The target is an HNH domain-containing protein from an unclassified Flammeovirga.

Target sequence: MPKPDTIGICEMCEKKTELTFHHLIPKSTHKNKWFKKNFTKEEMIYSGINICRKCHNFIHQTYSEKELGRNFNTKEKILSDEKILKFVEWARKH

Starting minibinder: MDDELDRKVAIVEKEFKEADDKEGYEFVLIMAEGTMSMVKKSDYKQKKKLMRRLRKLMKKIEKKL

Folding the sequences together gives this model.
């Protein structure tokens, strides 16, 4: 079964819906030497945003986890990406 | 590890089934292209099978655009 439902405002598309936790430094990168050198353990474990499944899927389908951790490791960087921003604006209307 | 890429391909196939307008299909195309890039770069044993699924999906998406 899926994890317990958390209902709230998606930090990307702003819809009130079931949320998932996105690690800004994705979990698969936490053992990687570059990431361990550039981020503390606390940053890797606790830095994240709560977003809906559709937003979560979009970013992970569009960019690899290494790309996300290297280039999109803050909410501001995620929402500055042209592809992501267009998707988010579309998702808000639908 | 091998089920991660299988899951990514299945997710984009599901997103295609759920899309219902031209913009939705454009976003599914973006997701499919990103997923294809990840599969191409992988050493996954079933890479060719996943690539075949993704190429078939891409054709379906292009017909909707």
């Amino acid at each position: 079964m899926p994890k317990p439902d958390t209902i709230g405002i998606c930090e990307m598309c702003e819809k009130k819906t079931e949320l998932t936790f996105h690690h800004l430094i994705p979990k698969s990168t936490h053992k990687n030497k570059w990431f361990k050198k550039n981020f503390t353990k606390e940053e890797m474990i606790y830095s994240g945003i709560n977003i809906c499944r559709k937003c979560h899927n979009f970013i992970h389908q569009t960019y690899s986890e290494k790309e996300l951790g290297r280039n999109f490791n803050t909410k501001e960087k995620i929402l500055s990406d042209e592809k992501i921003l267009k998707f988010v604006e579309w998702a808000r209307k639908h | 590890m091998d089920d991660e890429l299988d899951r990514k391909v299945a997710i984009v196939e599901k997103e295609f089934k759920e899309a219902d307008d031209k913009e939705g299909y454009e976003f599914v195309l973006i997701m499919a292209e990103g997923t294809m890039s990840m599969v191409k770069k992988s050493d996954y044993k079933q890479k060719k099978k996943l690539m075949r699924r993704l190429r078939k999906l891409m054709k379906k998406i292009e017909k909707k655009l």

Every structure and every effect on binding described here is computed rather than measured.

## Position 38

Binder M38, on helix 2, rests against target Q61, Y63 and S64, so what does M38→N do?

The mutant scores below the starting design, which remains the baseline. N38 hydrogen-bonds to the target's Q61 backbone and touches T62 and Y63, but the pose shifts and binder I11 leaves target N57 and Q61. The new bond apparently cannot repay the lost packing.

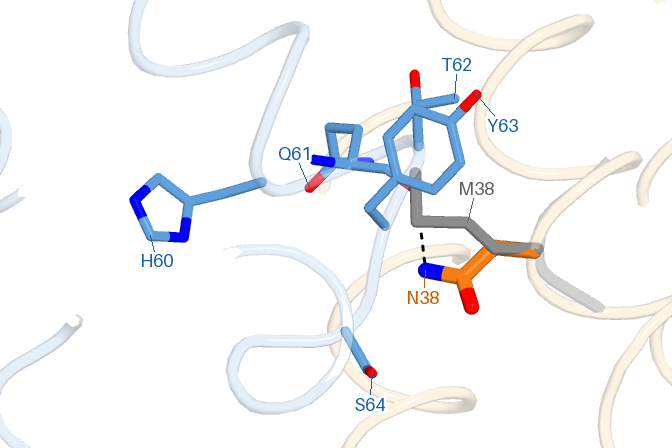
M38→N near target H60 through S64, with the old binder overlaid on the new pose (old side chain gray, new orange, target blue). Each close-up shows one of several predicted models, with close polar atoms joined by dashes; only those that persist from model to model count as bonds in the text.

## Positions 8 and 35

Binder K8 hydrogen-bonds to the target's H60 backbone and touches Q61, while binder T35 hydrogen-bonds to Q61. What follows from K8→D with T35→G?

The pair ranks far lower and yields no reliable pose. Aspartate shortens the side chain and reverses its charge, and glycine can loosen a helix, so either could be responsible.

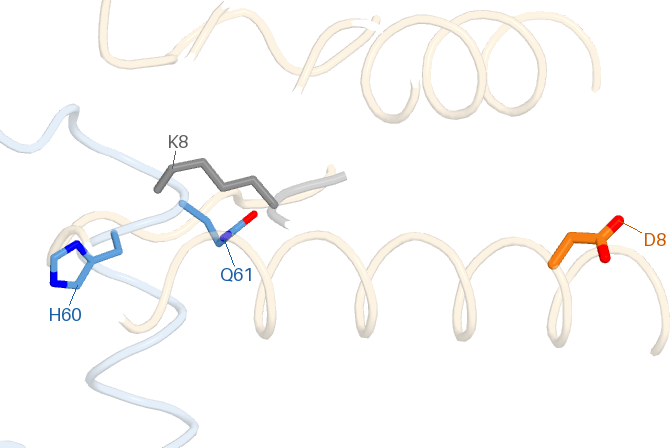
K8→D overlaid on the earlier pose, near target H60 and Q61.

## Position 35

What about T35→V alone, given that threonine bonds to target Q61 through both backbone and side chain?

It is predicted to strengthen binding and becomes the baseline. V35 keeps the bond between backbones and packs against Q61, which gains a hydrogen bond from binder K8. Valine resembles threonine in shape, suggesting that fit matters more here than the hydroxyl.

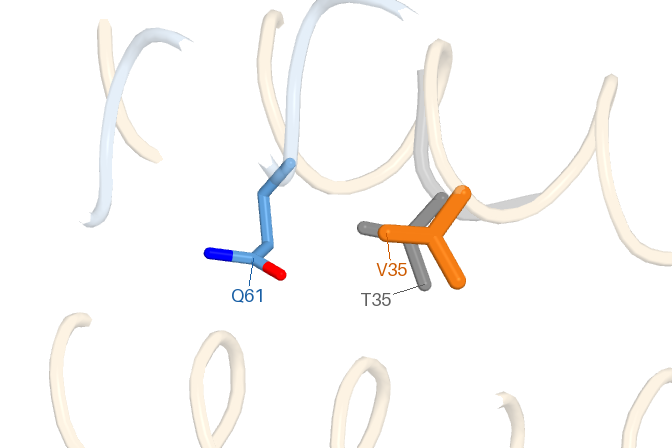
T35→V beside target Q61.

## Position 27

Binder F27, on helix 2, nestles among target F58, K86, F87 and W90. How does F27→W fare?

It scores far below the baseline. Tryptophan meets the same neighbors, though binder D21 loses a hydrogen bond to target H94. The contacts offer little explanation, but the larger ring may fit this aromatic patch poorly.

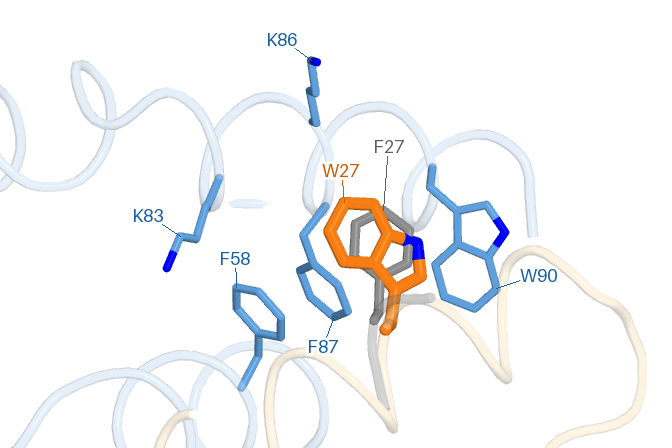
F27→W among target F58, K83, K86, F87 and W90.

## Positions 8 and 27

What happens when K8→I replaces the lysine bonded to target H60 and Q61, and F27→N replaces the ring in the aromatic patch?

Predicted binding weakens sharply, and the binder cannot be placed with confidence. Isoleucine's side chain cannot hydrogen-bond, and asparagine offers little nonpolar surface, so both may contribute.

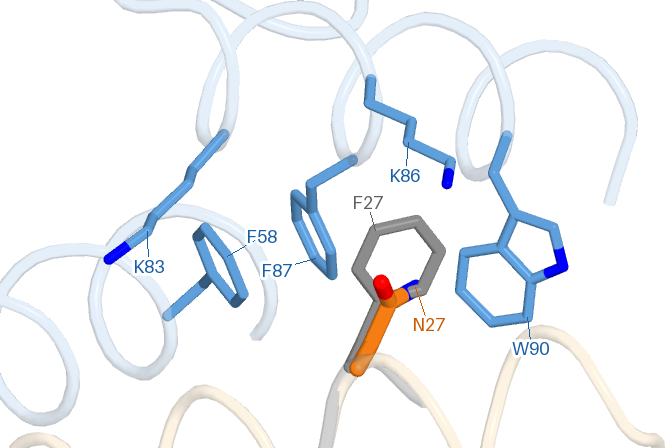
F27→N overlaid on the earlier pose, among target F58, K83, K86, F87 and W90.

## Position 35 again

With binder V35 lying against target Q61 and bonded to its backbone, what does V35→L change?

The mutant ranks far lower. Leucine still touches Q61, but the bond between backbones is gone, probably because the longer side chain holds the chains apart.

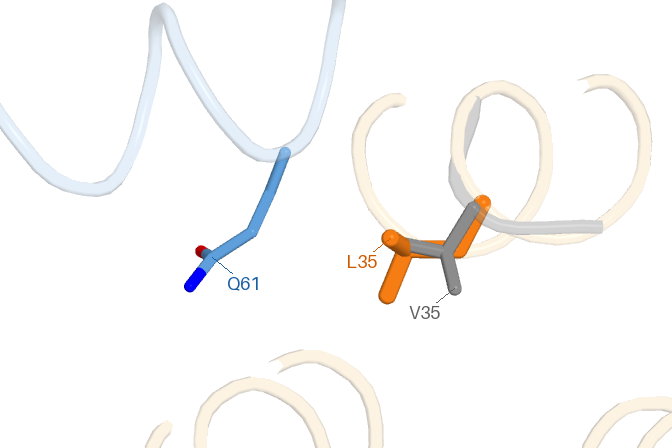
V35→L beside target Q61.

## Positions 15 and 19

On helix 1, binder E15 forms a salt bridge with target K54 and a hydrogen bond with N57, while binder loop residue A19 has no steady contact. What comes of E15→F with A19→V?

Together they score above the baseline, and both are carried forward. F15 packs against target K54, F87 and W90, and V19 also reaches W90. Covering these aromatic rings seems to outweigh losing the salt bridges from binder E15 and E18, though neither substitution can be credited alone.

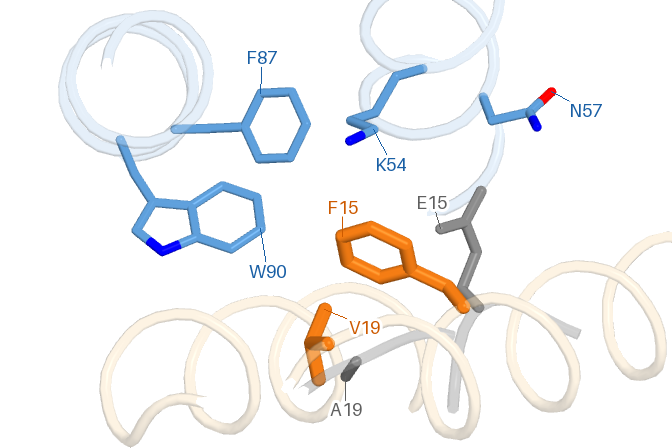
E15→F and A19→V near target K54, N57, F87 and W90.

## Position 59

Binder K59, on helix 3, has no lasting contact with the target. Does K59→R matter?

The mutant ranks about level, so the baseline keeps lysine. Arginine preserves the charge and likewise finds no steady partner, which probably explains the tie.

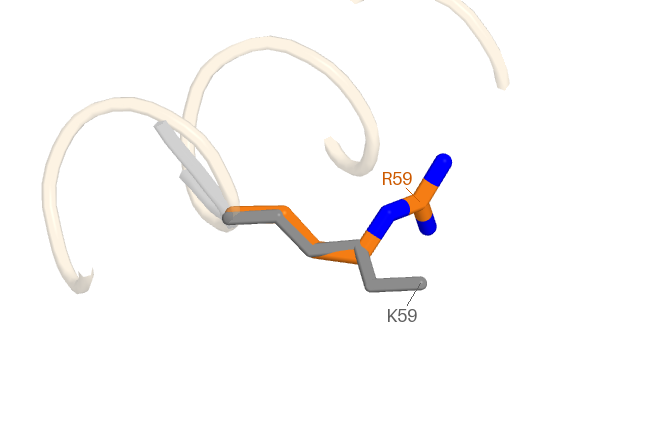
K59→R, with no target residue close enough to show.

## Positions 23 and 31

On helix 2, binder E23 leans on target W90, and binder M31 on target F58 and Q61. What is the effect of E23→A with M31→A?

They are predicted to weaken binding. A23 only grazes W90, and A31 keeps only F58. Binder F15 and I30 shift partners, and F27 loses target K86, suggesting that the longer side chains support the surrounding packing.

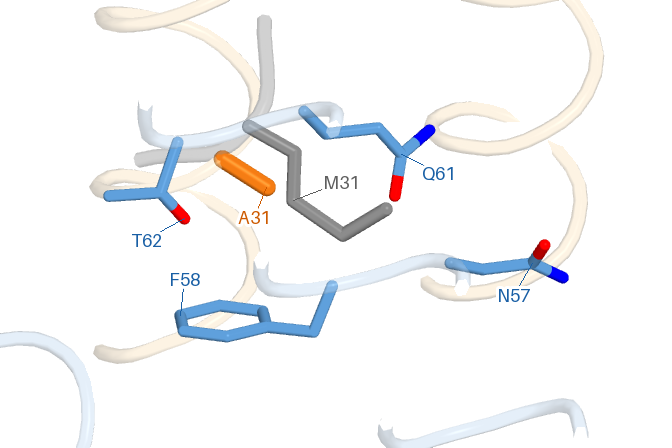
M31→A near target N57, F58, Q61 and T62.

## Positions 15 and 27

Binder F15 touches target K54, F87 and W90, and binder F27 occupies the aromatic patch. What if each gains a hydroxyl, through F15→Y and F27→Y?

The result falls far below the baseline. Y15 abandons those partners to hydrogen-bond with target N57, while Y27 stays put and bonds to the target's K86 backbone. Lost packing or the cost of burying a hydroxyl may outweigh the new bonds.

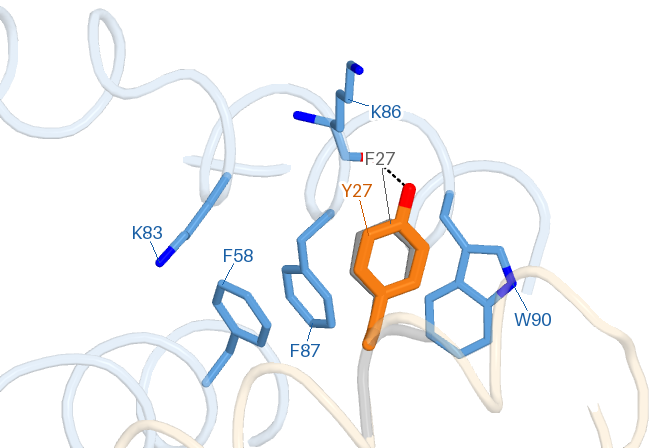
F27→Y among target F58, K83, K86, F87 and W90.

## Position 43

What does D43→N do at a binder loop position with no steady target contact?

Predicted binding is essentially unchanged, and the baseline stands. Asparagine also stays out of the interface, so this charge appears unimportant.

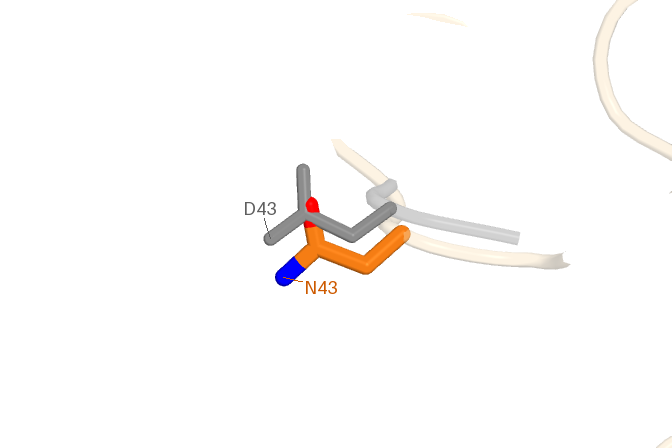
D43→N, with no target residue near enough to draw.

## Positions 11 and 23

Binder I11, on helix 1, sits against target N57 and Q61, and binder E23 against target W90. Where does I11→M with E23→I rank?

It ranks far lower than the baseline. I23 still meets W90, but M11 only brushes its partners, and binder F15 loses target F87. Looser packing along helix 1 is a plausible cause, though the two effects cannot be separated.

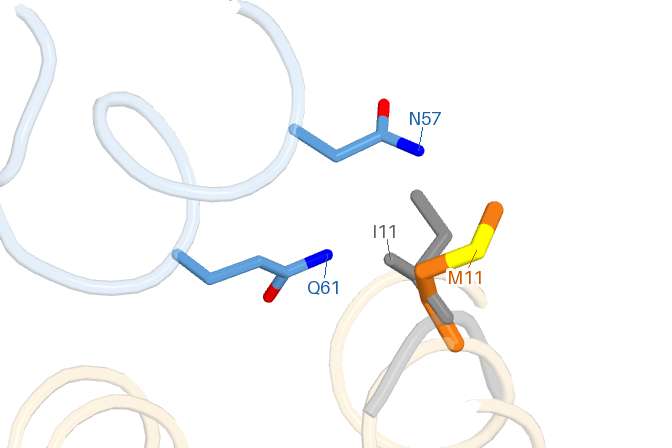
I11→M beside target N57 and Q61.

## Positions 8 and 15

How does K8→Q combine with F15→Y, replacing the lysine at target H60 and Q61 and the ring at target K54, F87 and W90?

The mutant scores far below the baseline, with no trustworthy pose to inspect. Losing lysine's reach and charge could hurt, as could adding a polar group beside the target's rings.

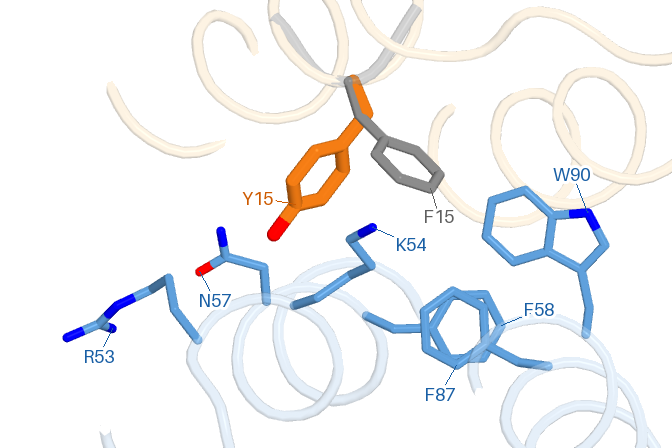
F15→Y overlaid on the earlier pose, near target K54, N57, F87 and W90.

## Positions 11 and 15

Binder I11 contacts target N57 and Q61, and binder F15 contacts target K54, F87 and W90. What do I11→K and F15→W bring?

Binding is predicted to weaken greatly. W15 keeps the same partners, but K11 retains only Q61, and binder V12, I30 and M38 all lose some packing. The added charge or the bulkier ring may unseat the helices.

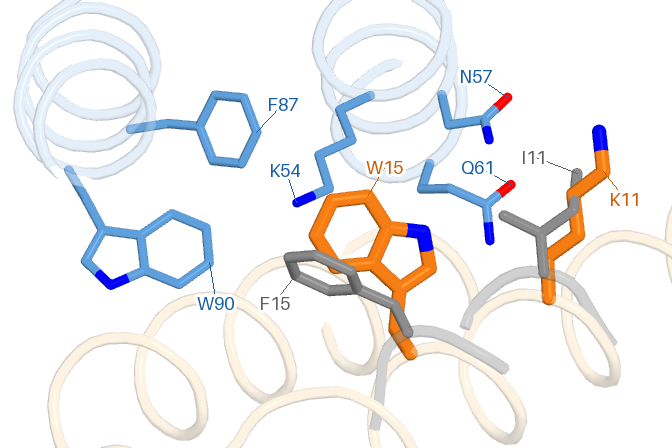
F15→W and I11→K near target K54, N57, Q61, F87 and W90.

## Positions 11 and 30

Suppose I11→G removes the side chain facing target N57 and Q61, while I30→M alters the one on target F58 and T62. What then?

This mutant ranks far lower. G11 hardly reaches Q61, and M30 keeps F58 but trades T62 for target K83. Binder K8 loses its packing with Q61 and V35 its backbone bond, pointing to a looser grip around that glutamine.

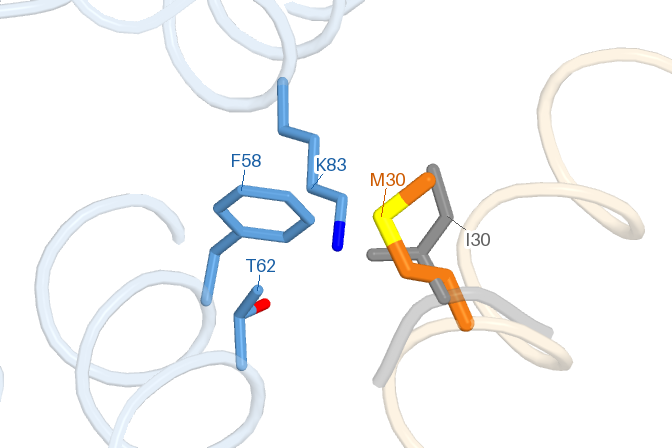
I30→M near target F58, T62 and K83.

## Positions 15 and 34

Binder G34, on helix 2, skims target Q61 and T62, while binder F15 lies against target K54, F87 and W90. How do F15→Y and G34→E fare together?

They score far below the baseline and give no dependable pose. Glutamate may not fit where glycine sat, but every mutant containing Y15 ranks far lower, so the cause stays open.

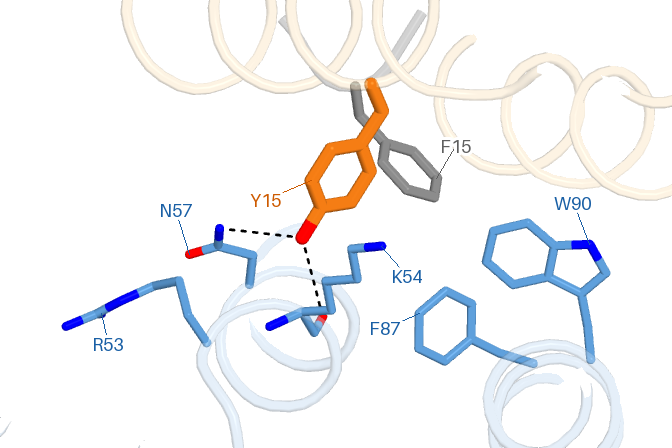
F15→Y near target R53, K54, N57, F87 and W90.

## The resulting design

The best design carries T35→V, E15→F and A19→V. It ranks far higher than the start, with a confidently predicted interface.

Final sequence: MDDELDRKVAIVEKFFKEVDDKEGYEFVLIMAEGVMSMVKKSDYKQKKKLMRRLRKLMKKIEKKL

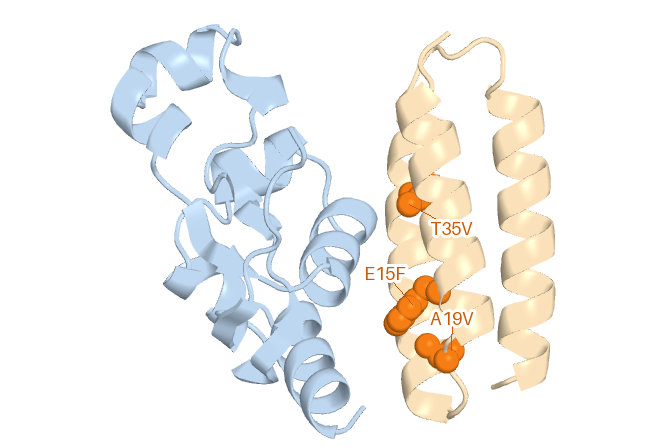
The final complex, with the target pale blue, the binder pale orange and the changed side chains as orange spheres.

## What does this target want from a binder?

The predictions favor nonpolar cover for target F58, F87 and W90: phenylalanine at binder positions 15 and 27, supported by V19, I30 and M31. Binder E23 also rests on W90, and binder D21 hydrogen-bonds to target W90 and H94.

They also favor a close fit around target Q61. The binder supplies it with a compact valine at 35 that preserves the bond between backbones, nonpolar I11, V12, M31 and M38, and a lysine at 8 that reaches the target's H60 backbone.

The clearest things to avoid are tryptophan at 27, leucine at 35 and asparagine at 38. Tyrosine at 15 or 27, tryptophan at 15, and replacements for K8, I11, E23, I30, M31 or G34 also rank lower, though only paired substitutions test them. Conservative changes at 43 and 59, outside the interface, make little predicted difference.